User: The target is a Cro/Cl family transcriptional regulator from Pseudomonas, possibly just one domain of it.

Target sequence: MSNRGAHGIGTSVSLAEFAERRQIAAADQLGITQQALNTALKLKRQIQVLEMPDGSVTAIETKVFPAPNRRARQ

Starting antibody Fv, numbered sequentially along each chain: VH: EVQLVESGGGLVQPGGSLRLSCAASGFTSNNRPRHWVRQAPGKGLEWVASIYTYDGDTYYADSVKGRFTISADTSKNTAYLQMNSLRAEDTAVYYCARGAGPSPWSTDTSLDYWGQGTLVTVSS VL: DIQMTQSPSSLSASVGDRVTITCRASQDIYNYLAWYQQKPGKAPKLLIYSAKYLESGVPSRFSGSRSGTDFTLTISSLQPEDFATYYCQQHNRYTQRITFGQGTKVEIK

In silico complex, binder last:
């Protein structure tokens, strides 16, 4: 999904980079609550934000399959 | 804590050259673009040139294209504006500003930090 | 070649007044618009980014909005420190060219 600025194709940045200093705007642009954004950042979820030329954003998360923490403990 | 400091302005004759510097400090990242914006006495703001360290690309206003060259030394966190073939209408305070997003494709295209400006006077 | 038509060019207002400044873009610029405040002898200061988001440290009496290609900066209750010149700025995402409005000087009445 990531592409380097070709016309009509978005670019990709990490969620952490997208939200740096601007968590309120980032949550609003992604259509999520600030709490959900903060939780995703704290858990270091592997999320890439796709920034489109028209200013819209979407996001893709990569997860290990199957989930490794089935047996995980604190 | 983010600071931009311009230098290199002065008095120069038409047809002359000057090189402006924009030294930056206090960044958590050195991949932010740099912009030069000028303001002639009593006039509004005019964008001059941009450099993106993301891809190395440069962009110029039509009024300066072919005469001015923007460059950057990322190891020194410094951008430069080489101004050649100066004209009286180039007389202005030249501001250096930082782009808020790291790439030309960032959704935030604002200029979040500005230097104090350096005066360039082109007069005989 | 995107023009920003900013209005009014100047206005006089009293402390406590609601002040509205507009910029119209000559083409669709989506939300790629910022607002700046500049006081005499000083560099511009970012107020609003991406049309509507308040920069850190900027008082909440400032707000920005968009309707199509029309963008508005509002000061809900003008304060003495708000007498300044205001500029809008667009960024053309296809050409990377930047244009400022011609400015609006807000003066004390």
């Amino acid at each position: 999904m990531s592409n380097r600025g070709a016309h009509g194709i978005g670019t990709s940045v990490s969620l952490a980079e997208f939200a740096e200093r601007r968590q309120i705007a980032a949550a609003d642009q992604l259509g999520i609550t600030q709490q959900a954004l903060n939780t995703a950042l704290k858990l270091k979820r592997q999320i890439q934000v796709l920034e489109m030329p028209d200013g819209s954003v979407t996001a893709i998360e990569t997860k290990v399959f199957p989930a490794p923490n089935r047996r995980a403990r604190q | 804590e983010v600071q931009l400091v311009e230098s290199g302005g002065g008095l120069v004759q038409p047809g002359g050259s000057l090189r402006l510097s924009c030294a930056a400090s206090g960044f958590t990242s050195n991949n932010r673009p740099r912009h030069w914006v000028r303001q002639a006495p009593g006039k509004g703001l005019e964008w001059v040139a941009s450099i993106y360290t993301y891809d190395g690309d440069t962009y110029y206003a039509d009024s300066v294209k072919g005469r001015f060259t923007i460059s950057a030394d990322t190891s020194k966190n410094t951008a430069y504006l080489q101004m050649n073939s100066l004209r009286a209408e180039d007389t202005a305070v030249y501001y250096c500003a930082r782009g808020a997003g790291p790439s030309p494709w960032s959704t935030d295209t604002s200029l979040d930090y500005w230097g104090q400006g350096t005066l360039v006077t082109v007069s005989s | 070649d995107i023009q920003m038509t900013q209005s009014p060019s100047s206005l006089s207002a009293s402390v406590g007044d609601r002040v509205t400044i507009t910029c119209r873009a000559s083409q669709d610029i989506y939300n790629y618009l910022a607002w700046y405040q500049q006081k005499p002898g000083k560099a511009p200061k970012l107020l609003i980014y991406s049309a509507k988001y308040l920069e850190s440290g900027v008082p909440s009496r400032f707000s920005g909005s968009r309707s199509g290609t029309d963008f508005t900066l509002t000061i809900s209750s003008l304060q003495p420190e708000d007498f300044a010149t205001y500029y809008c700025q667009q960024h053309n995402r296809y050409t990377q060219r930047i244009t400022f409005g011609q400015g609006t000087k807000v003066e004390i009445k």

Model: All structures and binding effects here are model predictions, not experimental findings.

User: The first trial is H:W105→H + L:Y49→E, where H: and L: mark the heavy and light chains and unprefixed residues are the target's. What happens?

Model: H:W105 in CDR-H3 rests against T11, and the framework residue L:Y49 against R22 and A25. The modelled interaction gets weaker, and the antibody cannot be placed reliably. Glutamate might pair with R22, but probably cannot replace a ring's broad surface. Either substitution could be responsible.

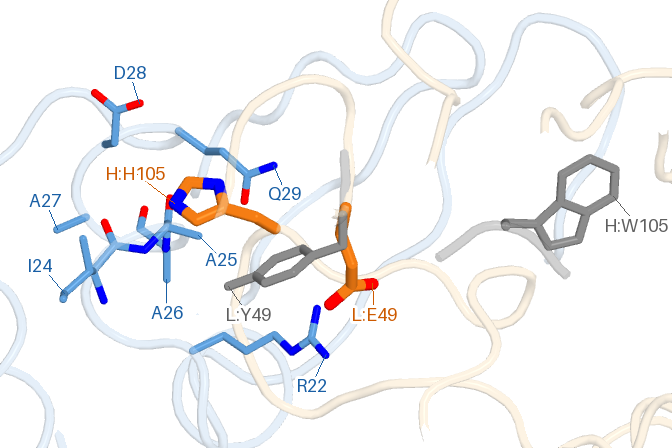
H:W105→H + L:Y49→E laid onto the earlier pose near R22, A25 and D28, with old side chains gray, new ones orange and target residues blue. Only one of the repeated predictions is pictured each time, with dashes for its possible hydrogen bonds; some don't hold up in repeat predictions, and the text doesn't count them.

User: What about L:Y49→L + L:K52→N?

Model: L:Y49 covers R22 and A25, while L:K52 in CDR-L2 grazes D28. This is a poorer predicted binder, with no dependable pose. Leucine lacks the flat ring and asparagine the charge that complements D28, so both may cost something.

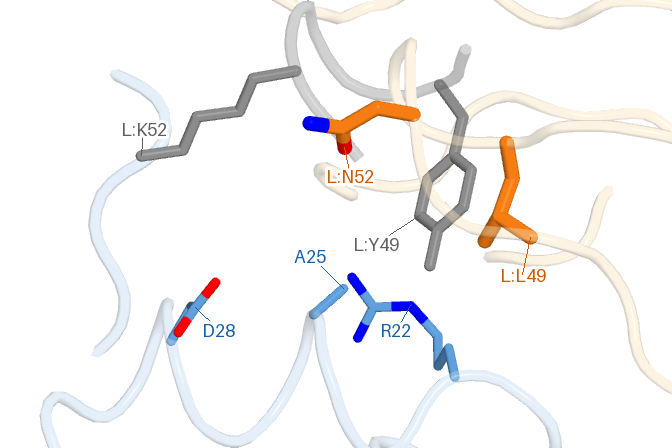
L:Y49→L + L:K52→N beside R22, A25 and D28.

User: And H:Y54→K + L:Y49→F?

Model: H:Y54 in CDR-H2 makes no lasting target contact, and L:Y49 lies against R22 and A25. The modelled interaction gets stronger, making this the running best. L:F49 keeps both neighbours, so the hydroxyl seems dispensable. H:K54 also stays clear of the target, and the contacts do not explain the gain.

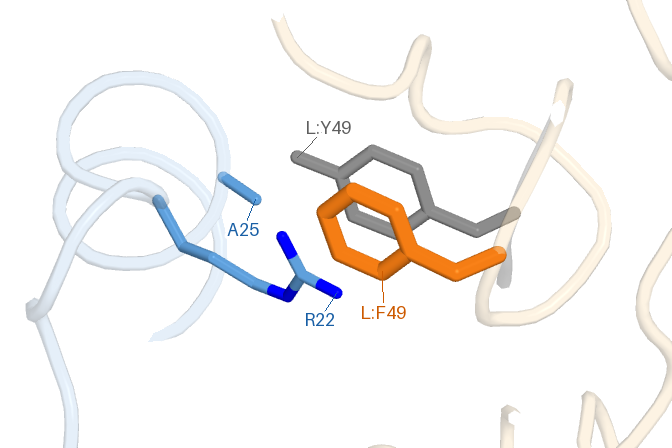
L:Y49→F beside R22 and A25.

User: What comes of H:N31→H + H:D112→E + L:F49→L + L:Y94→R?

Model: H:N31 in CDR-H1 brushes E17, and H:D112 in CDR-H3 forms a salt bridge with R21. L:F49 covers R22 and A25, and L:Y94 in CDR-L3 meets H7. The predicted effect is strongly negative.

The pose shifts. H:H31 gains a backbone hydrogen bond to E17 and H:E112 still pairs with R21, but L:L49 and L:R94 lose touch with the target. The H:R32 salt bridge to E20 and the H:T107 backbone bond to E51 also go. New hydrogen bonds around E17 apparently cannot offset these losses.

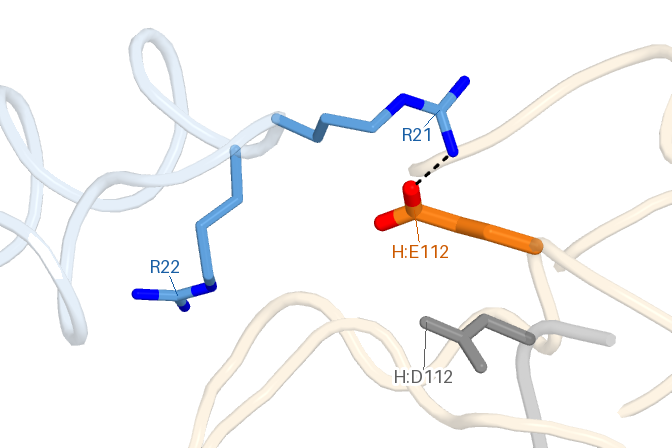
H:D112→E beside R21 and R22.

User: How does H:T107→I + L:Y30→G fare?

Model: H:T107 in CDR-H3 sits against E51 and G55, hydrogen bonding to E51 through both backbone and side chain. L:Y30 in CDR-L1 leans on D54. The modelled interaction gets weaker. Isoleucine gives up the side-chain bond but keeps the backbone one and reaches F18 and Q29. Glycine leaves D54 uncovered, which may outweigh that extra packing.

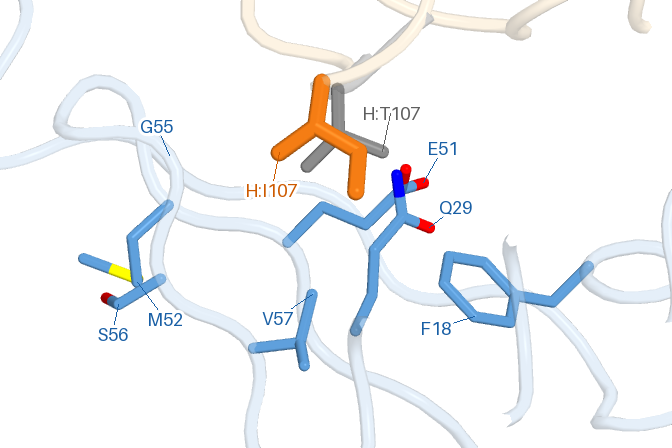
H:T107→I among F18, Q29, E51 and G55.

User: What about H:W105→Q + H:T107→I?

Model: H:W105 touches A6 and T11, and H:T107 bonds to E51 beside G55. The result is a better predicted binder and becomes the running best. H:Q105 still meets T11, while H:I107 keeps the backbone bond and adds plausibly favorable nonpolar contact with F18. L:Y32 also settles against G55. This points to the loss of L:Y30 as the previous trial's problem, although H:Q105 could instead be supplying the gain.

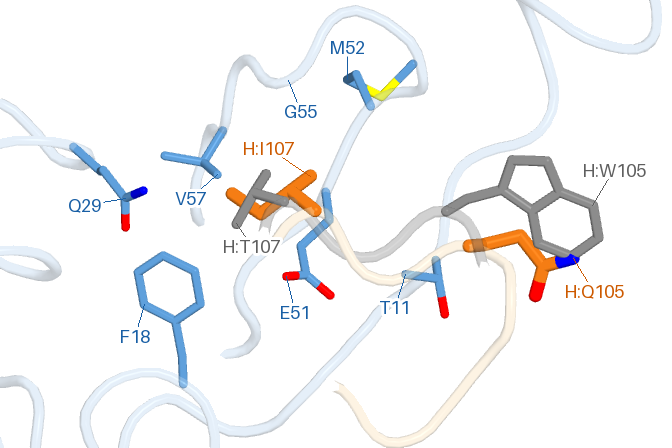
H:W105→Q + H:T107→I near T11, F18, E51 and G55.

User: What does L:K52→R + L:Y53→G do?

Model: In the running best, L:K52 forms a salt bridge with D28. L:Y53 lies along the target helix at A25, D28 and Q29, hydrogen bonding to D28. The modelled interaction gets much weaker, and the pose becomes uncertain. Arginine preserves the charge, so removing the tyrosine side chain is the likelier cause.

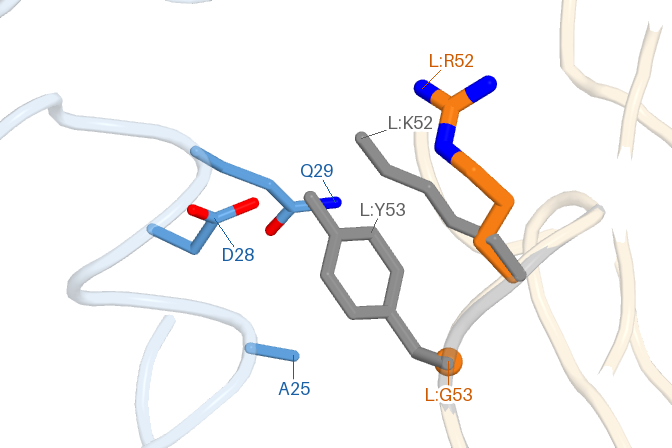
L:K52→R + L:Y53→G laid onto the earlier pose near A25, D28 and Q29.

User: And H:R98→W + H:I107→M?

Model: H:R98 in CDR-H3 sits near the like-charged R21, and H:I107 contacts F18, E51 and G55. This is a much poorer predicted binder. Methionine keeps the backbone bond to E51 and reaches Q29 and V57, while tryptophan makes no lasting contact. The pose shifts, bringing H:R32 near R21 and pulling L:Y32 off G55 and L:Y94 off H7. The bulkier residues may displace the loops, outweighing any relief of charge repulsion.

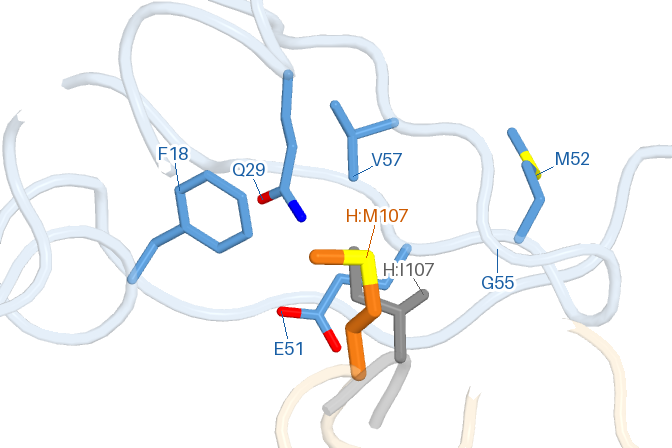
H:I107→M among F18, Q29, E51, G55 and V57.

User: What follows from H:D57→N + H:S106→G + L:Y30→G + L:F49→Y?

Model: H:D57 in CDR-H2 is clear of the target, and H:S106 in CDR-H3 skims T11 and E51. L:Y30 meets D54, and L:F49 meets R22 and A25. The predicted effect is strongly negative, with no trustworthy placement. Tyrosine at L:49 was tolerated at the start, so suspicion falls more on the glycines, which uncover D54 and may loosen CDR-H3.

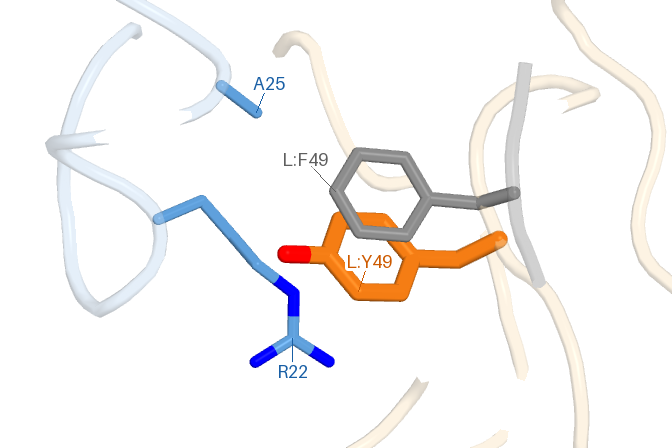
L:F49→Y beside R22 and A25.

User: How about L:F49→W + L:S50→G?

Model: L:F49 rests on R22 and A25, and L:S50 in CDR-L2 just reaches Q29. The modelled interaction gets weaker. Tryptophan keeps the same neighbours, while glycine loses Q29. Elsewhere, L:R93 gains P53 and L:Y94 leaves H7. The larger ring may fit less well, or glycine may make the loop too flexible.

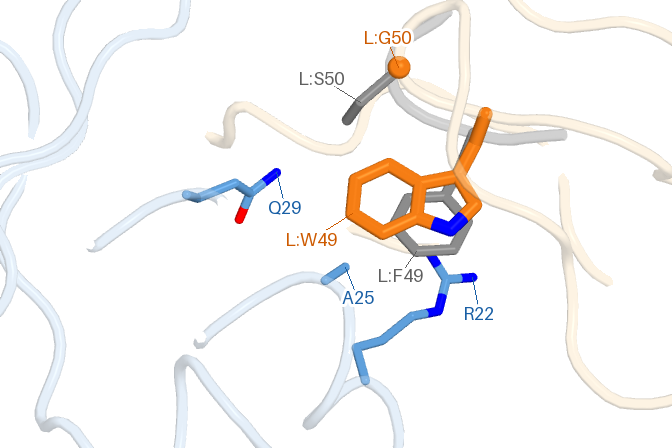
L:F49→W + L:S50→G near R22, A25 and Q29.

User: What happens with H:D108→Y + L:E55→W?

Model: H:D108 in CDR-H3 forms a salt bridge with R22, and L:E55 in CDR-L2 pairs with both R21 and R22. The variant is a far poorer predicted binder and cannot be positioned with confidence. Bulky neutral rings probably leave this positively charged target loop short of acidic partners.

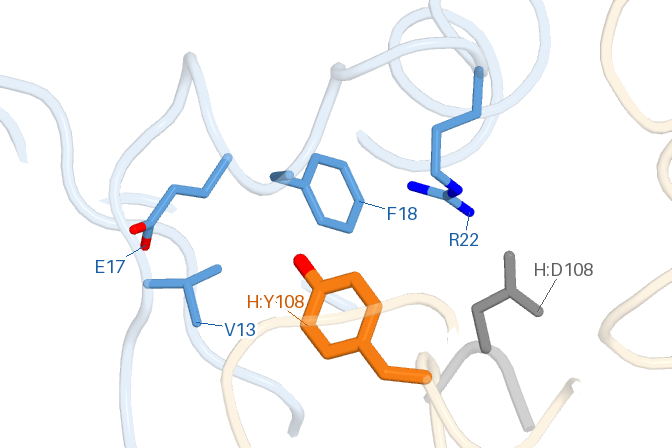
H:D108→Y near V13, E17, F18 and R22.

User: And H:Y113→F + L:Y53→N?

Model: H:Y113 in CDR-H3 lies against R21, while L:Y53 spans A25, D28 and Q29. The modelled interaction gets much weaker, leaving no reliable pose. Phenylalanine is a conservative substitution, so the likelier problem is that asparagine, though able to hydrogen bond, is too small to cover the helix.

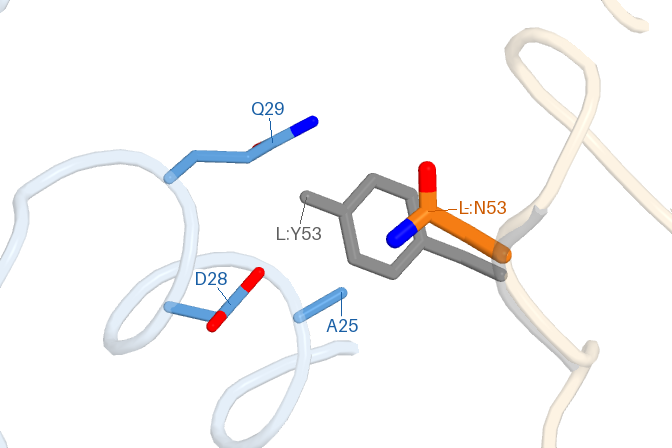
L:Y53→N beside A25, D28 and Q29.

User: What about H:A100→Y + H:Y113→S + L:Y32→F + L:R93→K?

Model: H:A100 in CDR-H3 grazes R22, and H:Y113 contacts R21. L:Y32 in CDR-L1 hydrogen bonds to the backbone of M52, P53 and G55, and L:R93 in CDR-L3 brushes P53. The predicted effect is positive, and all four substitutions enter the running best.

H:Y100 lies against R22 and hydrogen bonds to the backbone of E17, F18 and E20. L:F32 loses the hydroxyl's bonds but rests on P53 and G55, H:S113 leaves R21, and L:K93 skims A6. The new tyrosine plausibly drives the gain by filling space that alanine left empty, though it is not tested alone.

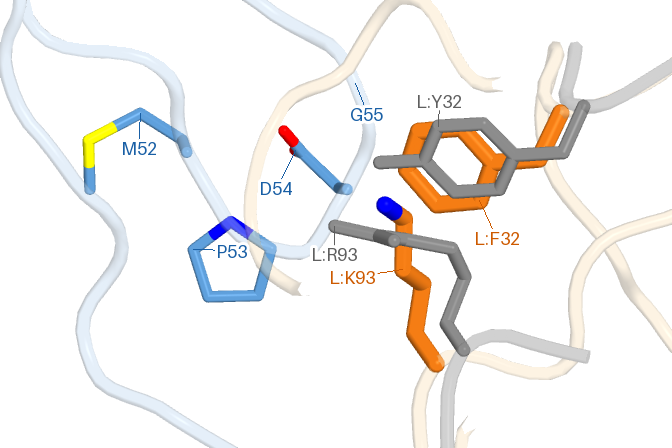
L:Y32→F + L:R93→K near M52, P53, D54 and G55.

User: What does H:D57→T + L:Y94→W do?

Model: In the running best, H:D57 only brushes S2, and L:Y94 only brushes A6. The modelled interaction is about the same, so neither substitution is kept. Neither new residue holds a target contact, although H:I107 regains a backbone bond to E51 that had lapsed. Both positions appear peripheral.

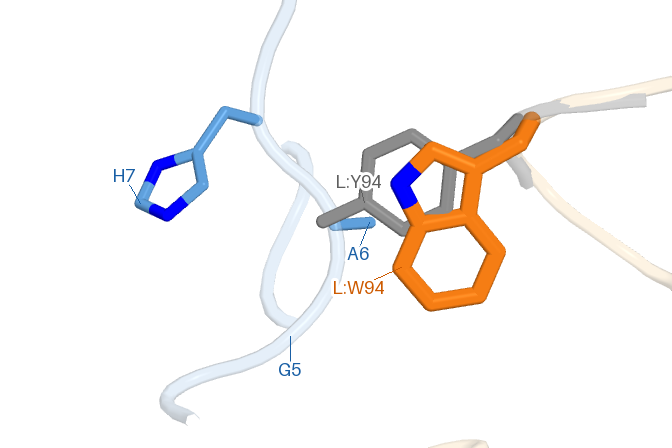
L:Y94→W near G5, A6 and H7.

User: And H:P102→A + H:S106→R + H:I107→Q + L:Y94→W?

Model: In CDR-H3, H:P102 skims V13 and E17, H:S106 skims T11 and E51, and H:I107 contacts F18, E51 and G55. L:Y94 grazes A6. This is a better predicted binder and takes over as the running best.

H:R106 lies against V13 and forms salt bridges with E17 and E51. H:Q107 gives up F18 but hydrogen bonds to E51 through its own backbone, and to the backbone of M52 and S56. H:A102 only brushes E17, and L:W94 makes no lasting contact. Charge pairing and bonds to the target's strands probably explain the gain, with the shares unresolved.

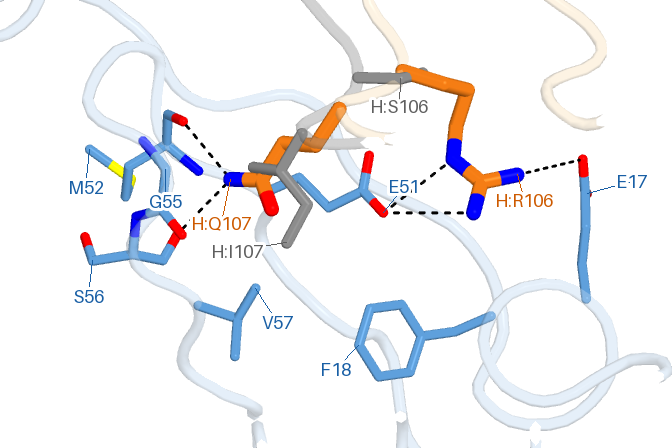
H:S106→R + H:I107→Q among E17, E51, M52 and S56.

User: How does H:D108→T + L:Y30→W + L:K93→R + L:T95→V fare?

Model: H:D108 pairs with R22 and L:Y30 leans on D54, while L:K93 and L:T95 in CDR-L3 have no lasting contacts. The predicted effect is strongly negative. L:W30 still meets D54, L:R93 grazes M52 and P53, and L:V95 stays clear. H:T108 loses the salt bridge, the pose shifts, and H:Q107 loses its hydrogen bonds to E51, M52 and S56. The aspartate may hold this stretch of CDR-H3 in place.

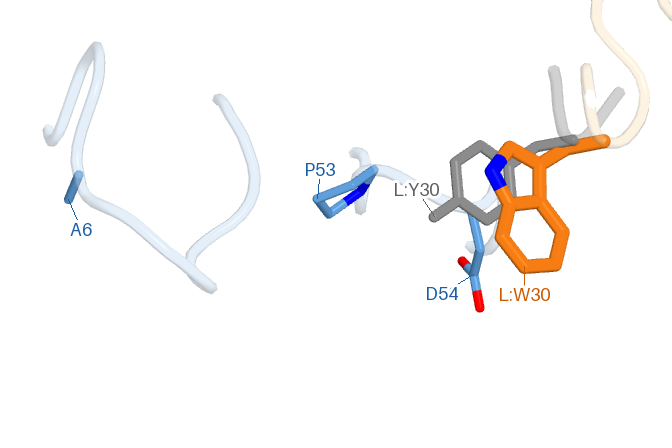
L:Y30→W near A6, P53 and D54.

User: Which design is best overall, and what does this target want?

Model: The best comes from the fifteenth trial. It is a far better predicted binder than the start, with a confidently modelled interface.

Final sequence: VH: EVQLVESGGGLVQPGGSLRLSCAASGFTSNNRPRHWVRQAPGKGLEWVASIYTKDGDTYYADSVKGRFTISADTSKNTAYLQMNSLRAEDTAVYYCARGYGASPQRQDTSLDSWGQGTLVTVSS VL: DIQMTQSPSSLSASVGDRVTITCRASQDIYNFLAWYQQKPGKAPKLLIFSAKYLESGVPSRFSGSRSGTDFTLTISSLQPEDFATYYCQQHNKWTQRITFGQGTKVEIK

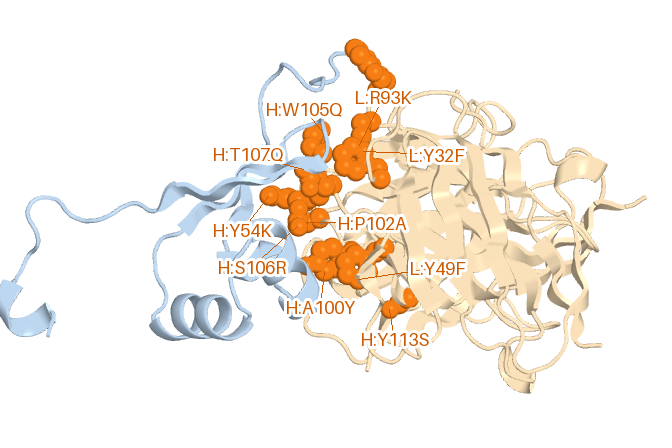
The whole final complex, with the target pale blue, the binder pale orange and side chains that differ from the start as orange spheres.

The predictions favor matching the target's charges. Acidic H:D108, H:D112 and L:E55 face R21 and R22, while basic H:R32 meets E20, H:R106 meets E17 and E51, and L:K52 meets D28.

They also favor rings over the helix and loops: L:F49 on R22 and A25, L:Y53 along A25, D28 and Q29, and L:Y30 and L:F32 around P53, D54 and G55. Exposed target backbone suits side chains that can hydrogen bond, with H:Y100 near E17, F18 and E20 and H:Q107 beside M52 and S56.

They disfavor removing the acids facing R22, shrinking L:Y53 or L:Y30, and putting leucine, glutamate or tryptophan at L:49. Replacing H:R98 with tryptophan also looks unhelpful, despite the nearby R21. Because every trial combines substitutions, each of these single-position preferences remains an inference.